# Mutating an antibody Fv against a Planococcaceae cytosolic protein

The surface this antibody covers is made of β-strands and their connecting loops, with helix at one edge, and it mixes aromatic and aliphatic side chains with basic ones. It belongs to a cytosolic protein from Planococcaceae, of which our sequence may be a single domain.

Target: MKLINWSYAKRYNIKATFDEFPHVVVLFRQIGGYYFIYSMKGLTPEHVPGRREYVQMEYLLNKELGQLDAYLRRKSR

Starting Fv: VH: EVQLQQFGAELVKPGASVKISCKASGYNLTNLEIDWVKQSHGKSLEWIGDIDLKKGNTVYNQKFKGKATLTVDKSSSTAYMELRSLTSEDTAIYYCARFQDGALSHWGQGTSVTVSS VL: DIVMTQSPSSLSVSAGEKVTMSCKSSQSLYVEYIDYNFLAWYQQKPGQPPKLLISGASTRESGVPDRFTGSGSGTDFTLTISSVQAEDLAVYYCQNDDPDGLTFGAGTKLELK

The predicted pose of the binder on its target:
Amino acid sequence: MKLINWSYAKRYNIKATFDEFPHVVVLFRQIGGYYFIYSMKGLTPEHVPGRREYVQMEYLLNKELGQLDAYLRRKSR
Amino acid sequence: EVQLQQFGAELVKPGASVKISCKASGYNLTNLEIDWVKQSHGKSLEWIGDIDLKKGNTVYNQKFKGKATLTVDKSSSTAYMELRSLTSEDTAIYYCARFQDGALSHWGQGTSVTVSS
Amino acid sequence: DIVMTQSPSSLSVSAGEKVTMSCKSSQSLYVEYIDYNFLAWYQQKPGQPPKLLISGASTRESGVPDRFTGSGSGTDFTLTISSVQAEDLAVYYCQNDDPDGLTFGAGTKLELK
């Protein structure tokens, strides 16, 4: 999976697109110094990201924005 | 730690404009976002909008579009809010606050704006 | 579009008593994926700016006394003061954080008898 593009959305949010989901705009919000997936637009019932793809998307964006340390230190459930 | 400095009072006439300031100081001012909040006497807090101190990007509460204009002077780390076409409904205390992690972590002391008839 | 409803509008209690106050949102503030509620509590003493007490519904800010406890999730939240002190005389506000902006409740005024 590759990060194609990203830009700032309203406030501190980030919009991003990924090569494996080219029609999906992923909205990220920041908490505790890292970005998490808040919502997605353009999903189809046939092609919905699973947990593995969520983690890959978050890893790539946080790495791109220099927040990987905060992301890796986050507590998972 | 970030500190936000505001002046305490502005007395203005109806129909005029006022520009109030919020000077940020302390360390780690990179990516600082400043929110503006209105508090009328005896009323709750109303969010006006926010501004990114680094880039000057703004978001406004729809209620305050056309009333408030948020700007920054990056060289002095100062955010400004201009209120135009003042009426008695604009008489309030106006706070600036630092946004962090879904909350307003640090607040200025507020600027009291009184619109005299 | 999120409406924040606080109750009661005022409370009158004696020092040392336990106080609870409610904040309800018109929409869920809970993001299950990160186990986080976008809800904050503020204290505003007379003549002062608001002060952040609680973030994330339950996380006490640095320097806030242990007697202040935030609880709840989703749409229903509570601020509890286990043993009210004289310095706790204030108005307490809850606040949501939505991607499009912030909304505050109308406040709960705490008075001492």

Residues are numbered sequentially along each chain, with no antibody numbering scheme. Every structure and outcome here is computed, with each mutation judged by comparing predicted interfaces, and nothing is measured.

At the outset, the heavy chain lies over target Y8, K10, R11 and Y12, and its CDR-H3 reaches I31 and G32. The light chain shares K10, R11 and I31 and also covers R29, F36, Y38, Y54 and E58. Each round starts from the best design so far.

## Round 1: heavy-chain D35F and light-chain P99A

Heavy-chain D35F with light-chain P99A ranks worse than the starting design. Before mutation, heavy-chain D35 in CDR-H1 only grazes target R11, while light-chain P99 in CDR-L3 rests against target R29 and Y38. The mutant has no reliable pose to inspect. Replacing an acid near an arginine with a bulky ring could hurt, as could trimming the proline, and we cannot separate the two.

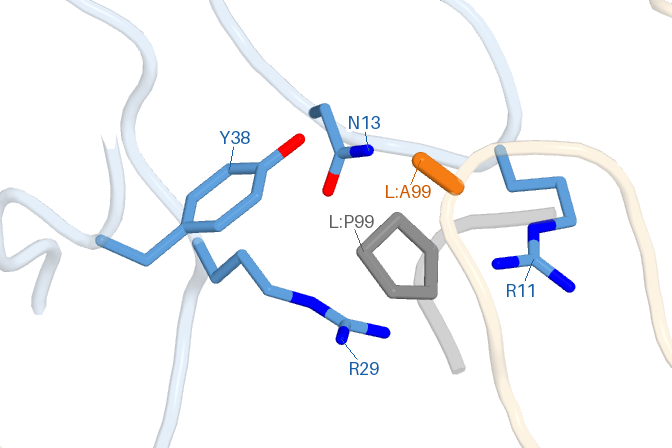
Light-chain P99A, with the old side chain in gray, the new one in orange, and target R11, N13, R29 and Y38 in blue. These views use one predicted model apiece and draw its polar contacts as dashes; the text goes by what most predictions agree on, which may be fewer bonds.

## Round 2: light-chain Y33M and P99G

Pairing light-chain Y33M with P99G also ranks worse. In the starting design, light-chain Y33 in CDR-L1 lies against target F36 and Y54 and hydrogen-bonds to E58. Again the mutant cannot be placed with confidence. Both pairs so far shrink light-chain P99, which suggests that its bulk matters, although neither tests this alone.

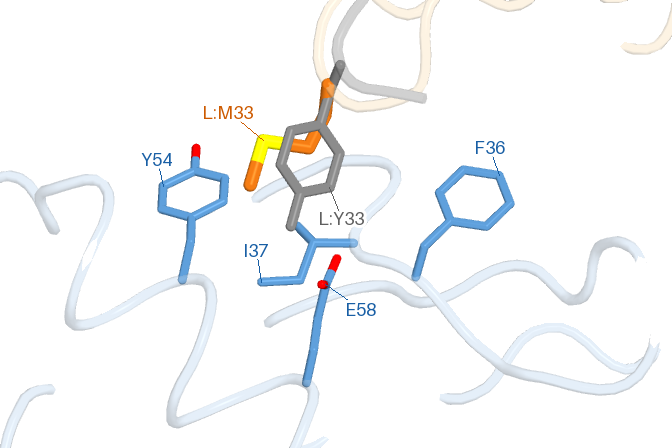
Light-chain Y33M beside target F36, I37, Y54 and E58.

## Round 3: light-chain L102T

Light-chain L102T leaves the ranking about where it was. The CDR-L3 leucine leans on target R11, whereas the shorter threonine hardly reaches it. That contact seems to contribute little in this setting, and the starting design stays.

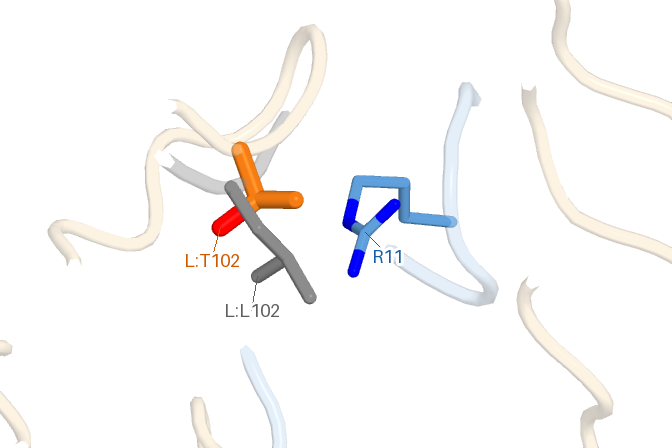
Light-chain L102T next to target R11.

## Round 4: heavy-chain E33G and K55N

With heavy-chain E33G and K55N, the design ranks better and becomes the best so far. Both positions give up contact: E33 in CDR-H1 sits against target Y12 and K55 in CDR-H2 against target Y8, but their replacements only brush those rings. Meanwhile heavy-chain D50 settles against target R11, and heavy-chain F99 loses its hold there. Smaller side chains may let the loops seat differently, but the contacts offer no clear explanation, and neither mutation can take sole credit.

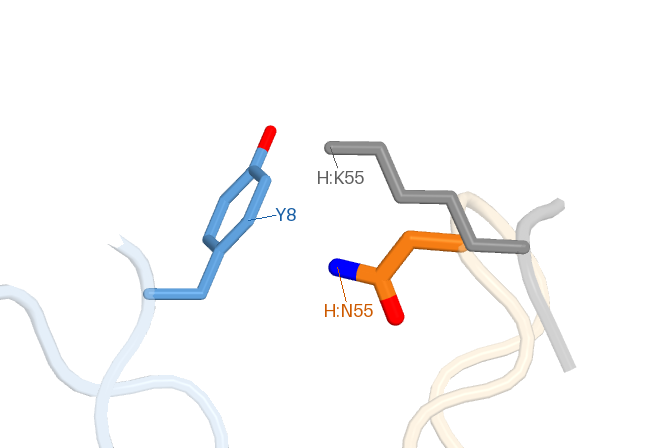
Heavy-chain K55N alongside target Y8.

## Round 5: heavy-chain F99Y

Heavy-chain F99Y makes no real difference to the ranking and is not kept. Either ring at this CDR-H3 position lies against target Y12, and the added hydroxyl finds no hydrogen-bond partner on the target.

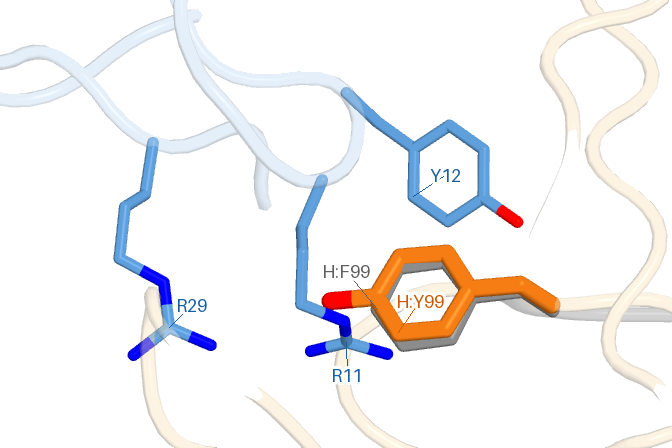
Heavy-chain F99Y with target R11, Y12 and R29.

## Round 6: light-chain D98Y

The design ranks worse with light-chain D98Y. The CDR-L3 aspartate hydrogen-bonds to target R11 through its backbone, while the tyrosine makes only glancing contact. Nearby, light-chain P99 comes away from target L27 and R29, and light-chain V31 from target Y38. This spread of losses suggests that the large ring disturbs how the light-chain loops sit.

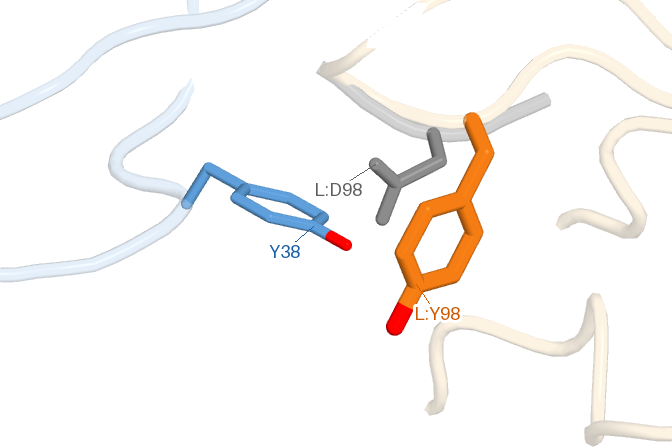
Light-chain D98Y near target Y38.

## Round 7: heavy-chain K54R and N57L

Together, heavy-chain K54R and N57L rank better, and both are carried forward. In CDR-H2, K54 simply rests on target Y8. Arginine keeps that contact and adds hydrogen bonds to target Y35 and the backbone of Y12, a job suited to its several donor groups. Heavy-chain N57 scarcely meets target Y8, whereas leucine lays a nonpolar surface against Y8 and A9.

Either mutation, or both, could account for the gain. The backbone bond from light-chain D98 to target R11 disappears here too, so it appears dispensable.

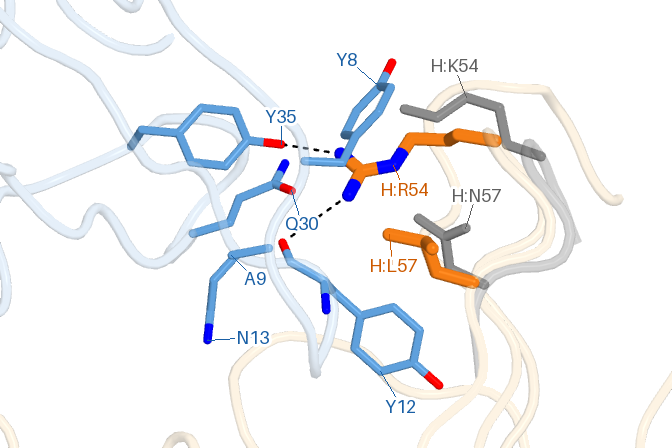
Heavy-chain K54R and N57L among target Y8, A9, Y12 and Y35.

## Round 8: heavy-chain D52A

Heavy-chain D52A ranks worse than the best design so far. Alanine still touches target Y12, as the aspartate does. However, heavy-chain R54 loses both hydrogen bonds, and light-chain V31 leaves target Y38. I would infer that D52 helps position the arginine within CDR-H2, a role its own target contact would not reveal.

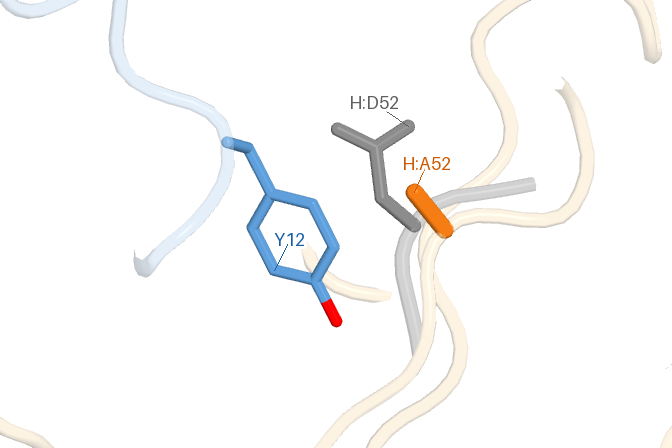
Heavy-chain D52A against target Y12.

## Round 9: heavy-chain G33E and light-chain F38W

Combining heavy-chain G33E with light-chain F38W ranks far worse. Beforehand, heavy-chain G33 just skims target Y12, and light-chain F38 in CDR-L1 fits against target R29 and F36. No dependable pose emerges afterward. Both mutations add bulk, so crowding is plausible. The starting design accommodates the glutamate, which casts some suspicion on the tryptophan, but CDR-H2 has changed since then.

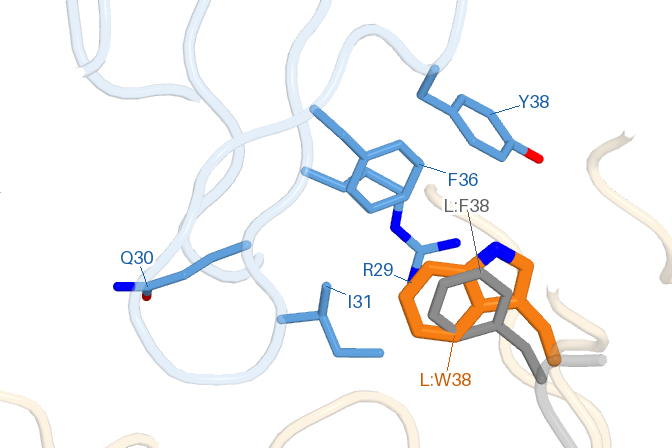
Light-chain F38W with target R29, I31, F36 and Y38.

## Round 10: light-chain L102T

Tried on the current background, light-chain L102T ranks better and joins the best design so far. This time threonine stays against target R11, as leucine does, while heavy-chain W47 loses contact with that arginine. A smaller, more polar neighbor may suit R11 now that the heavy chain has changed, though the contacts alone do not explain the gain. Set beside round 3, this shows how a mutation's predicted effect can depend on its background.

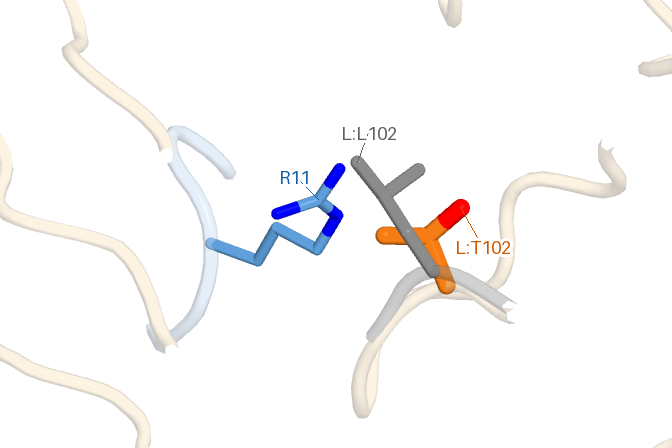
Light-chain L102T and target R11.

## Round 11: light-chain D98E

The ranking holds roughly steady with light-chain D98E, which is not adopted. The aspartate now only skirts target R11, R29 and Y38, and the longer glutamate reaches Y38 with a hydrogen bond. Heavy-chain L57 also picks up target A9, and the backbone of light-chain P99 bonds to target N13. These additions bring no advantage, although the position seems to accept a flexible acid more readily than a ring.

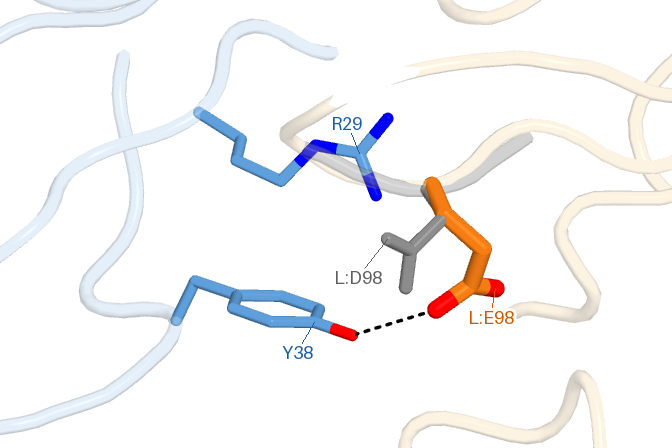
Light-chain D98E near target R29 and Y38.

## Round 12: light-chain Y33D and P99I

Light-chain Y33D plus P99I ranks about the same, so neither is kept. Tyrosine contacts target Y54 and hydrogen-bonds to E58, while aspartate bonds to Y54 instead. Isoleucine preserves the proline's contacts with target L27 and Y38 but misses R29. Light-chain V31 shifts from target Y38 to F36, and light-chain I34 gains target I31.

Read with the first two rounds, this suggests that light-chain position 99 needs nonpolar bulk more than proline itself, though every test includes a second mutation.

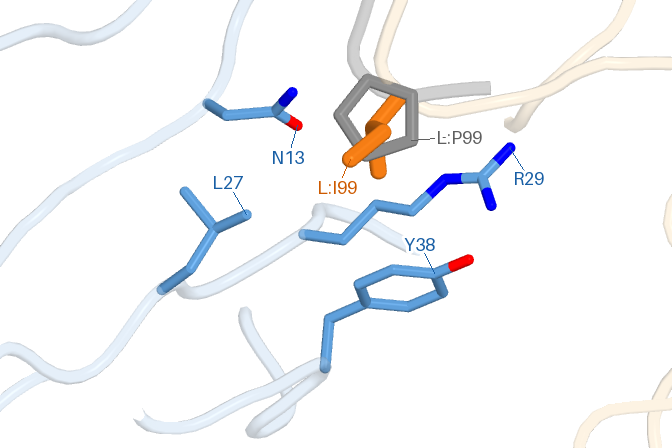
Light-chain P99I amid target N13, L27, R29 and Y38.

## Round 13: heavy-chain D101Q

Heavy-chain D101Q ranks worse. Both side chains at this CDR-H3 position touch target I31, but only aspartate hydrogen-bonds to the backbone of G32. A short carboxylate is a good acceptor for a backbone NH, and the longer, neutral glutamine probably fits that loop less well. A new salt bridge from light-chain D35 to target R77 does not make up the difference.

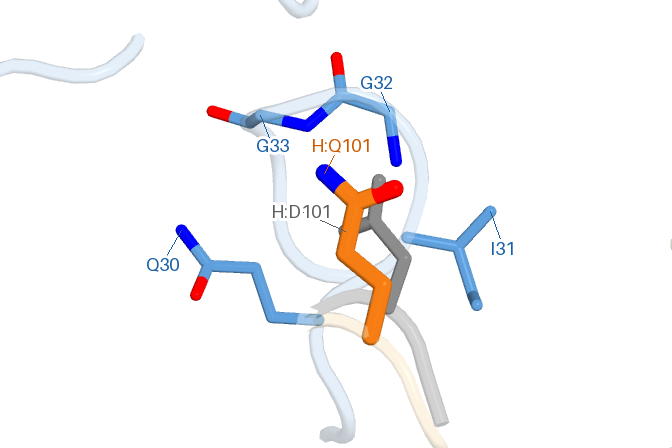
Heavy-chain D101Q by target Q30, I31, G32 and G33.

## Round 14: light-chain Y36R

Little changes in the ranking with light-chain Y36R, and the tyrosine stays. Arginine contacts target I31 just as tyrosine does, presumably through its aliphatic stem. Elsewhere in CDR-L1, Y33 trades target E58 for I37, Y38 and S39, and light-chain F38 loses target F36. This loop seems to have more than one comparable way to sit.

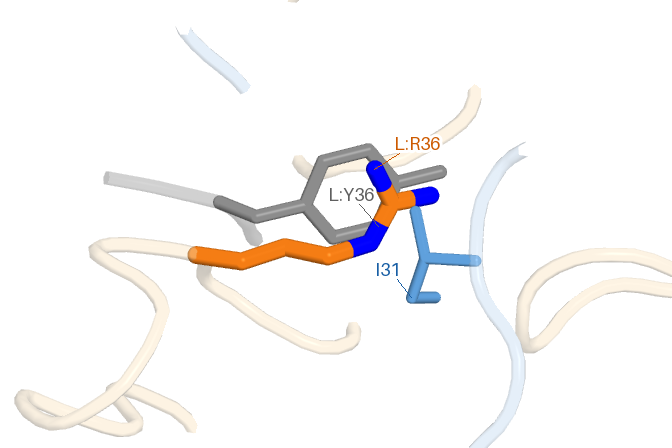
Light-chain Y36R against target I31.

## Round 15: heavy-chain R54K and N55Y

Heavy-chain R54K together with N55Y ranks far worse. Arginine contacts target Y8 and bonds to Y35 and the Y12 backbone, whereas lysine holds no stable contact. At heavy-chain position 55, tyrosine lies on target Y8, as asparagine does by now. Heavy-chain V59 also loses target R11, while light-chain Y33 regains target F36. Losing the arginine's bonds is a likely cause, consistent with round 8, but the bulky tyrosine may contribute.

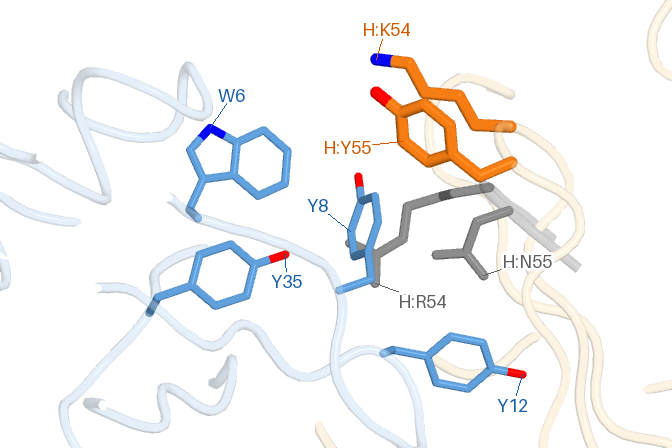
Heavy-chain R54K and N55Y with target W6, Y8, Y12 and Y35.

## The resulting design

The best design overall comes from round 10 and carries heavy-chain E33G, K54R, K55N and N57L with light-chain L102T. It ranks far better than the start, and its predicted interface is moderately confident.

Final Fv: VH: EVQLQQFGAELVKPGASVKISCKASGYNLTNLGIDWVKQSHGKSLEWIGDIDLRNGLTVYNQKFKGKATLTVDKSSSTAYMELRSLTSEDTAIYYCARFQDGALSHWGQGTSVTVSS VL: DIVMTQSPSSLSVSAGEKVTMSCKSSQSLYVEYIDYNFLAWYQQKPGQPPKLLISGASTRESGVPDRFTGSGSGTDFTLTISSVQAEDLAVYYCQNDDPDGTTFGAGTKLELK

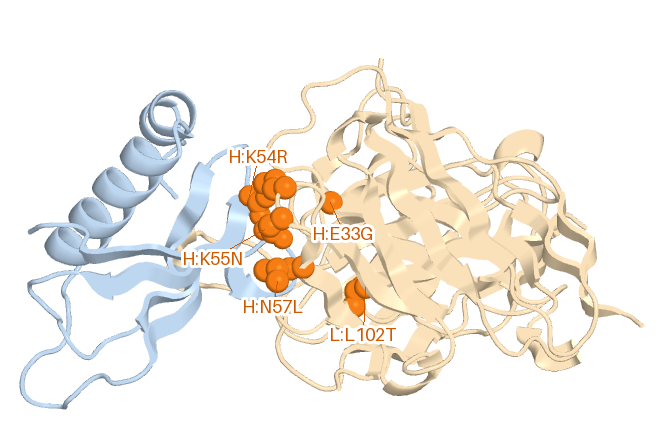
The whole final complex, with the target in pale blue, the binder in pale orange, and side chains that differ from the start as orange spheres.

## What this target wants

The predictions favor acids around the target's basic residues. Heavy-chain D35 and D50 and light-chain D97 form salt bridges with target R11, with threonine alongside at light-chain position 102. Light-chain D97 also pairs with target R29, and light-chain D100 with K10. Target G32 prefers the short acid of heavy-chain D101.

Around target Y8, Y12 and Y35, the favored arrangement is heavy-chain R54, apparently supported by D52, with G33, N55, L57 and an aromatic ring at position 99. The patch formed by target L27, I31, F36 and Y38 suits nonpolar partners such as light-chain F38 and P99. Light-chain positions 33 and 36 look more permissive.

The predictions argue against heavy-chain D52A and D101Q and light-chain D98Y. On the weaker evidence of paired mutations, they also discourage shrinking light-chain P99, replacing heavy-chain R54, and adding bulk at heavy-chain positions 33, 35 and 55 or light-chain position 38.